Side-chain swaps in a minibinder against Rho GTPase-activating protein 1

The target was the CRAL-TRIO domain of human Rho GTPase-activating protein 1.

Target sequence: PYYDIARHQIVEVAGDDKYGRKIIVFSACRMPPSHQLDHSKLLGYLKHTLDQYVESDYTLLYLHHGLTSDNKPSLSWLRDAYREFDRKYKKNIKALYIVHPTMFIKTLLILFKPLISFKFGQKIFYVNYLSELSEHVKLEQLGIPRQVLKYDDFLK

Starting binder: MTPFEQAVAMGLELGRRQAREAAAEGAKELFEAILKDSIFSSLRMHTELKRLGLDDPESKQRIFDIVLAQVRREQ

This is the structural model for those sequences.
Amino acid sequence: PYYDIARHQIVEVAGDDKYGRKIIVFSACRMPPSHQLDHSKLLGYLKHTLDQYVESDYTLLYLHHGLTSDNKPSLSWLRDAYREFDRKYKKNIKALYIVHPTMFIKTLLILFKPLISFKFGQKIFYVNYLSELSEHVKLEQLGIPRQVLKYDDFLK
Amino acid sequence: MTPFEQAVAMGLELGRRQAREAAAEGAKELFEAILKDSIFSSLRMHTELKRLGLDDPESKQRIFDIVLAQVRREQ
Repeated sequence: PYYDIARHQIVEVAGDDKYGRKIIVFSACRMPPSHQLDHSKLLGYLKHTLDQYVESDYTLLYLHHGLTSDNKPSLSWLRDAYREFDRKYKKNIKALYIVHPTMFIKTLLILFKPLISFKFGQKIFYVNYLSELSEHVKLEQLGIPRQVLKYDDFLK
Repeated sequence: MTPFEQAVAMGLELGRRQAREAAAEGAKELFEAILKDSIFSSLRMHTELKRLGLDDPESKQRIFDIVLAQVRREQ
């Protein structure tokens, strides 16, 4: 029932990290323009995907590059997504890696800080270069979009 | 302009001044919060501070004070 979301490969399970924890990758650049995507159904798909792993330790990898005004979800959607995450999925998360963060996402996290528990906040890490992840994951297994790889090379 | 109109104009100017001052203080506090988070939530910085034994709150605060002072001098 989620084929119209899943076909974009926005959310992928990328095997295990070097500690045996499932890696779930969210690729912002694979989000189509907002008028072509049902964001409520995207939230349902995210929950469907995470439900398979929520009872064991897992890692989230968010590839932020490629999020634009054309494909970004609303702030109300982000609040609702966080509320669902806070209710069920934060218990066993061990790290949230935010790759190539912008001032926008950093400002957003500060503004959402009253809603974020201290313990969960300590699991959120900014990753400026993909090589910084090498101690924790094999980069090859992640299926990183080519445009993210090119952007990472450009920053160096 | 009537005396009433003069009082309203004065009130508007005083109100606009207070709003500008409050916004400037908020922007400064937001900038500092973002800077601190950007530094200490960085995966590389987190890893290095743990390796060096400088991940305690006092060490982080000293590092932040130095960085903030330098960033301000470069602006």

All structures and binding effects were predicted by computation, not measured experimentally.

The first variant was D37V+S38I. In the binder's second helix, Asp37 had touched target Ile110 and hydrogen-bonded to target Tyr126, while Ser38 had hydrogen-bonded to target Lys106. The variant ranked far lower than the start and could not be placed reliably on the target. Adjacent beta-branched side chains may have suited the helix poorly, though neither was tested alone.

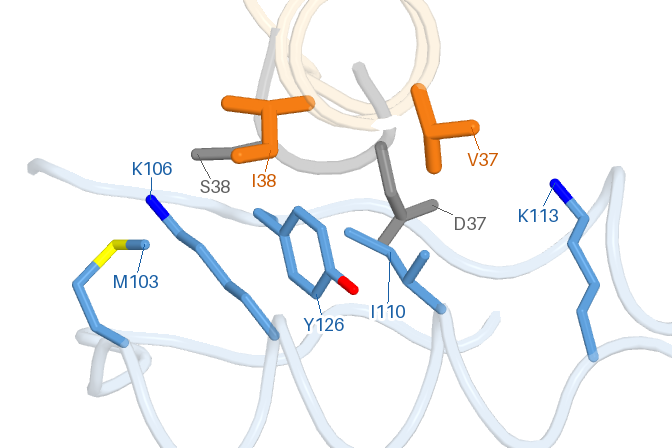
D37V+S38I near target Lys106, Ile110 and Tyr126, with old side chains gray, new ones orange and target residues blue. These views use one predicted model apiece and draw its polar contacts as dashes; the text goes by what most predictions agree on, which may be fewer bonds.

A33D+S41N changed the same helix, where Ala33 had rested against target Ile110 and Ser41 had formed a backbone-to-backbone hydrogen bond with target Tyr126. The pair was predicted to improve binding greatly and became the best design so far. Both new residues kept those contacts. Elsewhere, binder Arg17 gained a hydrogen bond to target Tyr129, binder Glu21 formed a salt bridge with target Lys106, and binder Asp37 left target Tyr126. The benefit may have come from the binder settling differently.

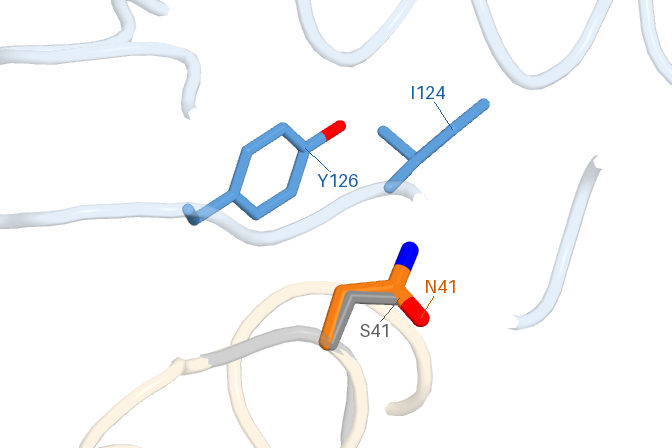
S41N beside target Ile124 and Tyr126.

Next came M10R+D37M+H46R+R72K. Binder Asp37 by now had a salt bridge with target Lys113, third-helix His46 lay against target Phe125, and binder Met10 and Arg72 had no lasting target contact. This variant ranked lower than the best design so far. Binder Met37 reached target Leu109, Ile110 and Tyr126, and binder Arg46 hydrogen-bonded to the backbone of target Gln122. However, first-helix Arg17 and Gln18 lost their hydrogen bonds, perhaps outweighing those gains.

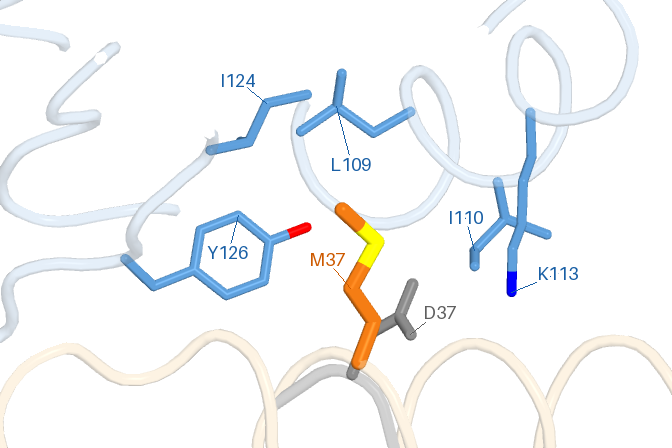
D37M among target Leu109, Ile110, Lys113 and Tyr126.

Q18M+D37M replaced binder Gln18, which had hydrogen-bonded to target Lys106, and Asp37, the partner of target Lys113. Predicted binding was essentially unchanged, and the swaps were not kept. Binder Met18 only grazed target Met103, while binder Met37 nestled against target Leu109, Ile110, Ile124 and Tyr126. New hydrophobic packing may have roughly balanced the lost polar bonds.

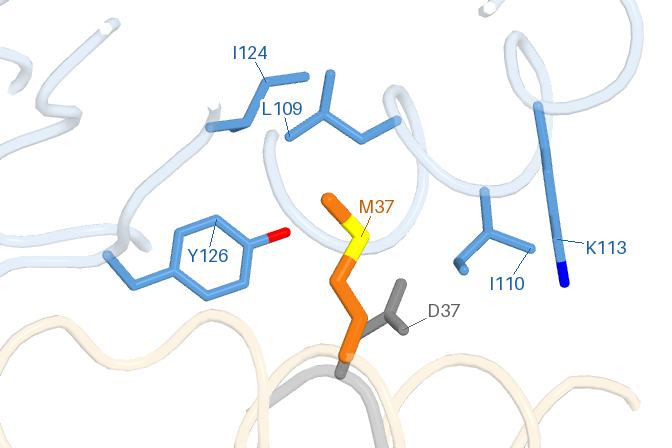
D37M with target Leu109, Ile110, Ile124 and Tyr126.

In E21W+I34M, the outgoing Glu21 had touched target Met103 and paired with target Lys106, and Ile34 had lain against target Met103, Lys106 and Thr107. The variant probably ranked lower and was set aside. Binder Trp21 spread across target Pro101, Thr102, Met103 and Lys106 but could not form a salt bridge, and binder Met34 missed target Thr107. Broader contact may not have repaid those losses.

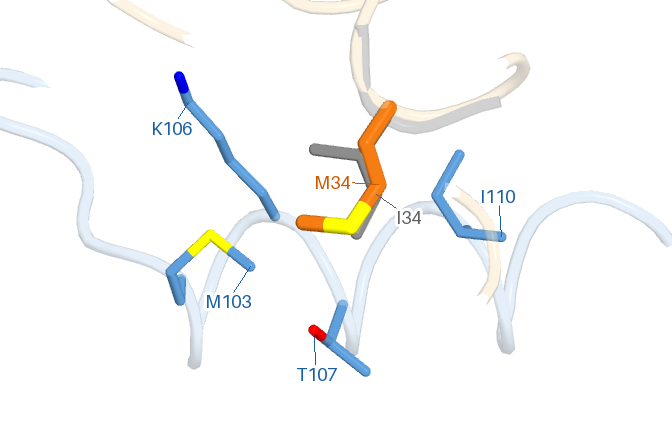
I34M near target Met103, Lys106 and Thr107.

N41G+R44E altered binder Asn41, backbone-bonded to target Tyr126, and third-helix Arg44, which had leaned on target Glu132. It was predicted to impair binding severely, and no dependable bound arrangement emerged. Glycine might have loosened the backbone pairing, or glutamate might have been repelled by target Glu132.

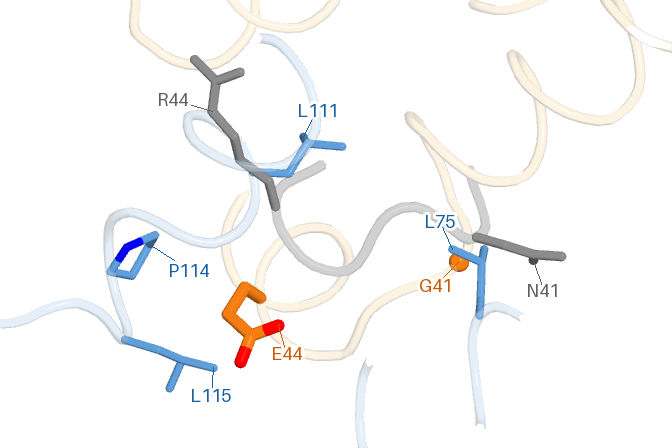
N41G+R44E with target Leu75, Leu111, Pro114 and Leu115.

R17A+I34A shortened two binder side chains: Arg17 had engaged target Asn128 and Tyr129, and Ile34 had covered target Met103, Lys106 and Thr107. The result ranked lower. Binder Ala17 made no persistent contact, and binder Ala34 merely brushed target Ile110. Alanine was likely too short to serve at one or both sites.

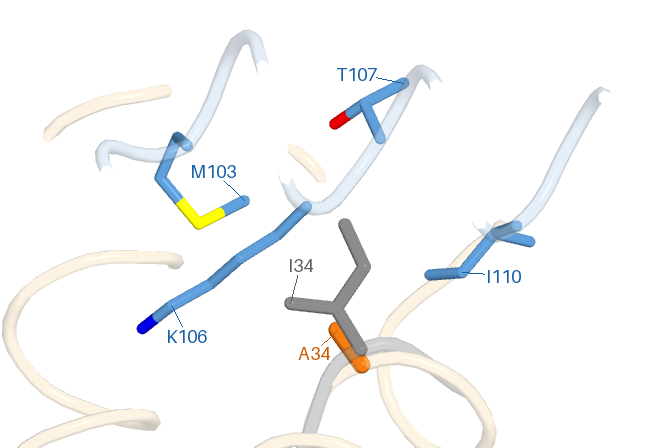
I34A with target Met103, Lys106, Thr107 and Ile110.

Before Q18M+E25D+E48L, binder Gln18 had bonded to target Lys106, first-helix Glu25 had touched target Met103, and third-helix Glu48 had lacked a regular target partner. These swaps were predicted to impair binding. Binder Asp25 stayed on target Met103, which binder Met18 hardly reached. Giving up a hydrogen bond for so little packing may have cost something in this setting.

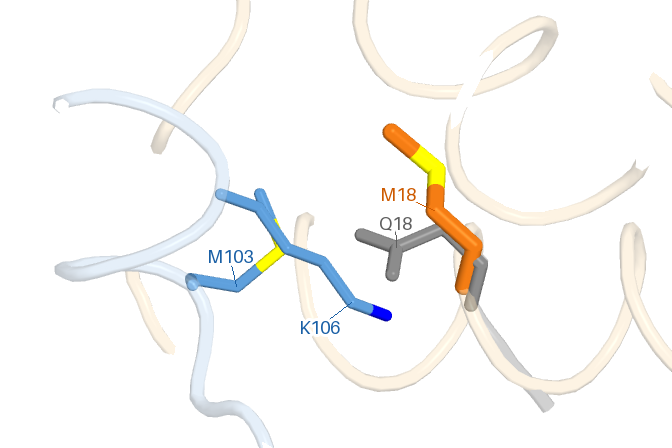
Q18M beside target Met103 and Lys106.

Q18W+I34A again replaced binder Gln18, the hydrogen-bond partner of target Lys106, together with Ile34, seated on target Met103, Lys106 and Thr107. It ranked lower than the best design so far. Binder Trp18 lay against target Met103 and Lys106, but binder Ala34 only skimmed target Ile110. Both variants carrying I34A fell behind, suggesting that this position needed bulk, although neither isolated the swap.

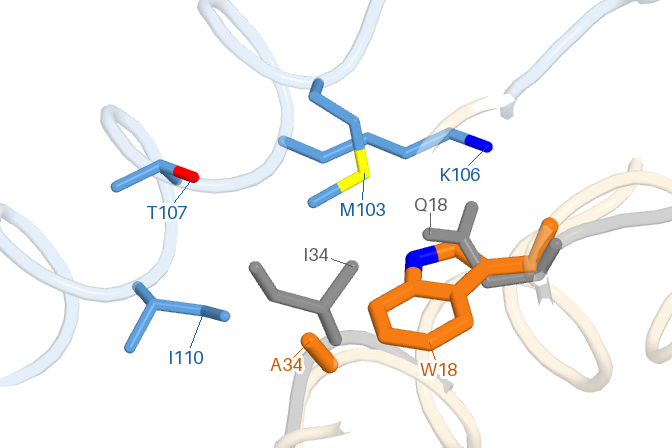
Q18W+I34A near target Met103, Lys106, Thr107 and Ile110.

E25D+D37M+E48L+S59N changed binder Glu25, on target Met103, and Asp37, salt-bridged to target Lys113, plus Glu48 and fourth-helix Ser59, neither in steady target contact. This variant ranked higher, and all four swaps were carried forward. Binder Asp25 kept its contact, binder Met37 covered target Leu109, Ile110 and Tyr126, and binder Asn41 gained hydrogen bonds to the backbone of target Gly121 and Ile124. Flexible, nonpolar methionine plausibly suited that hydrophobic patch. Yet earlier D37M variants had made the same contacts without benefit, so these alone did not explain the gain.

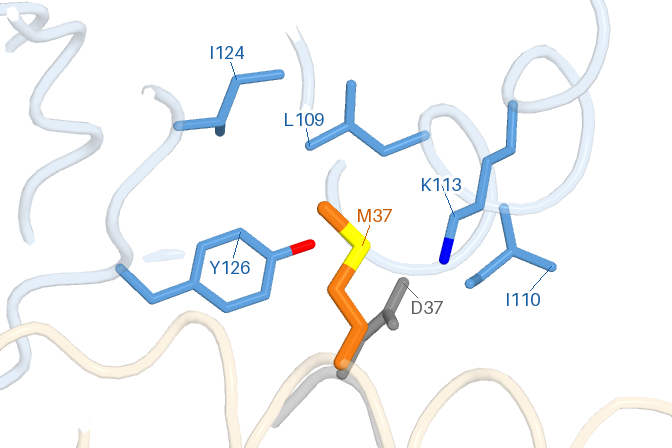
D37M near target Leu109, Ile110, Lys113, Ile124 and Tyr126.

M10L+D33E+H46Y followed. Binder Asp33 had touched target Ile110, binder His46 had met target Phe125, and binder Met10 had held no stable contact. The combination was predicted to impair binding. Binder Glu33 and Tyr46 kept the same partners, and Leu10 gained none. Binder Leu30 lost target Ile110 and binder Leu43 lost target Glu132, so the larger side chains may have disturbed nearby packing.

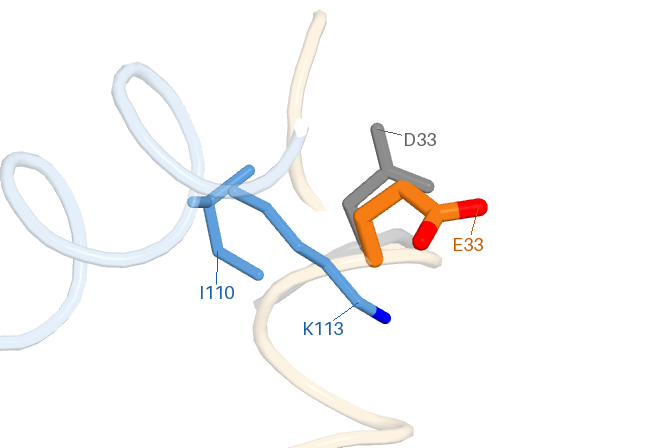
D33E beside target Ile110 and Lys113.

Q18M+F31N+H46R replaced binder Gln18, bonded to target Lys106, Phe31, in a binder loop without lasting target contact, and His46, against target Phe125. It ranked far higher and became the best design so far. Binder Met18 now settled on target Met103. Binder Arg46 retained target Phe125 and hydrogen-bonded to the backbone of target Gln122 and Ile124, a natural role for a long side chain tipped with donors. Still, Q18M and H46R had each appeared without improvement, so their new context or the loop swap may have mattered.

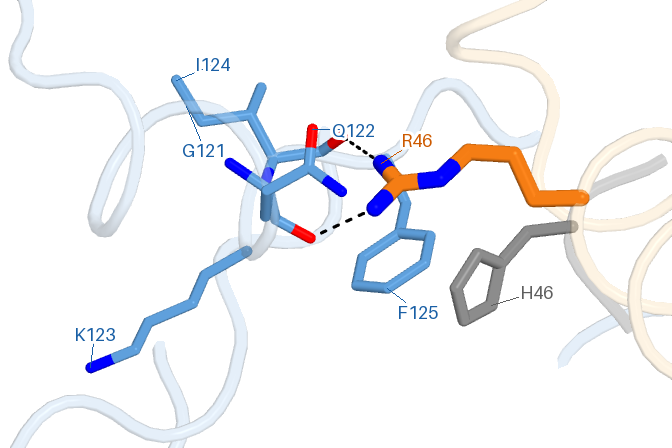
H46R with target Gln122, Ile124 and Phe125.

In D33R+L43A+R44E+R46A, the outgoing Asp33 had only grazed target Ile110. Binder Leu43 had sat among target Tyr97, Phe125, Val127 and Glu132 while backbone-bonded to target Tyr126. Binder Arg44 had touched target Glu132, and binder Arg46 had held target Gln122, Ile124 and Phe125. The variant ranked far lower, and its position on the target was uncertain. Stripping the third helix of its contacting side chains was a plausible cause, but no single swap could be blamed.

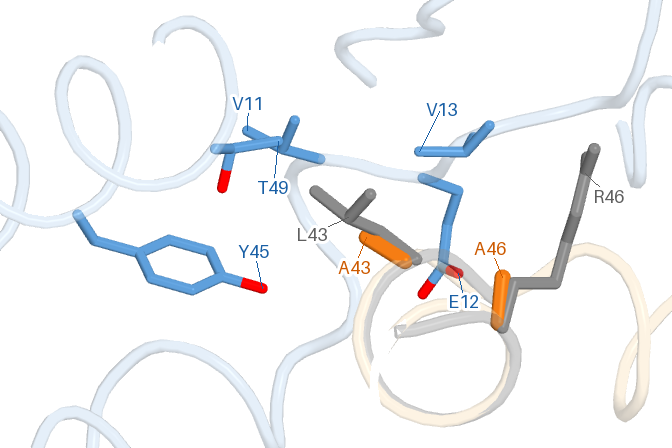
L43A+R46A with target Val11, Glu12, Val13, Tyr45 and Thr49.

E21L+M37L+N41V changed binder Glu21, salt-bridged to target Lys106, Met37, spanning target Leu109, Ile110, Lys113 and Tyr126, and Asn41, paired with target Tyr126. The swaps were predicted to impair binding. Binder Val41 preserved the backbone bond and added packing, but binder Leu21 kept only target Met103, and binder Leu37 only target Leu109 and Ile110. The missing charge and shorter reach may both have contributed.

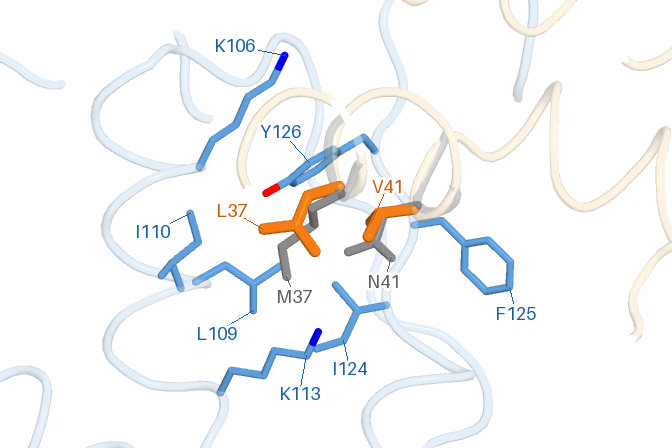
M37L+N41V among target Leu109, Ile110, Ile124, Phe125 and Tyr126.

The best design overall carried Q18M+E25D+F31N+A33D+D37M+S41N+H46R+E48L+S59N and ranked far higher than the start.

Final binder: MTPFEQAVAMGLELGRRMAREAAADGAKELNEDILKMSIFNSLRMRTLLKRLGLDDPENKQRIFDIVLAQVRREQ

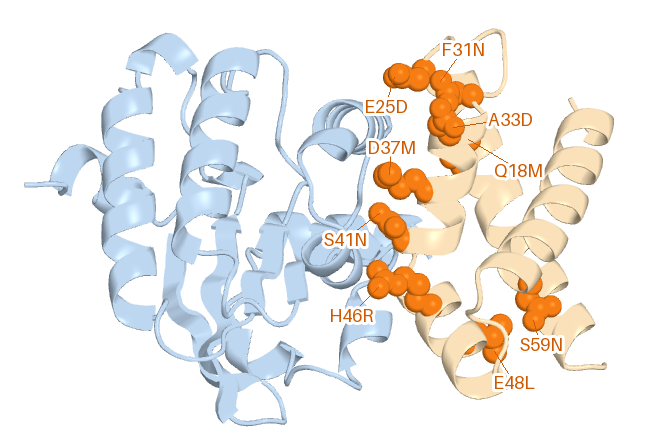
The final complex, with the target pale blue, the binder pale orange and side chains differing from the start as orange spheres.

Taken together, the predictions favored backbone pairing with target Tyr126 through binder Asn41 and Leu43, with the leucine filling the neighboring hydrophobic site. Alongside, they favored arginines at binder positions 44, by target Glu132, and 46, by the backbone of target Gln122 and Ile124. Against the target helix, the preferred binder offered sizable nonpolar side chains, Ile34 by target Met103 and Thr107 and Met37 by target Leu109 and Ile110. Polar contacts completed the interface: binder Glu21 and Ser38 with target Lys106, and binder Arg17 with target Tyr129.

Because swaps always came in groups, what to avoid remained an inference. The predictions disfavored binders with alanine at 17, 34, 43 or 46, glycine at 41, glutamate at 44, a nonpolar residue at 21, or beta-branched residues at both 37 and 38.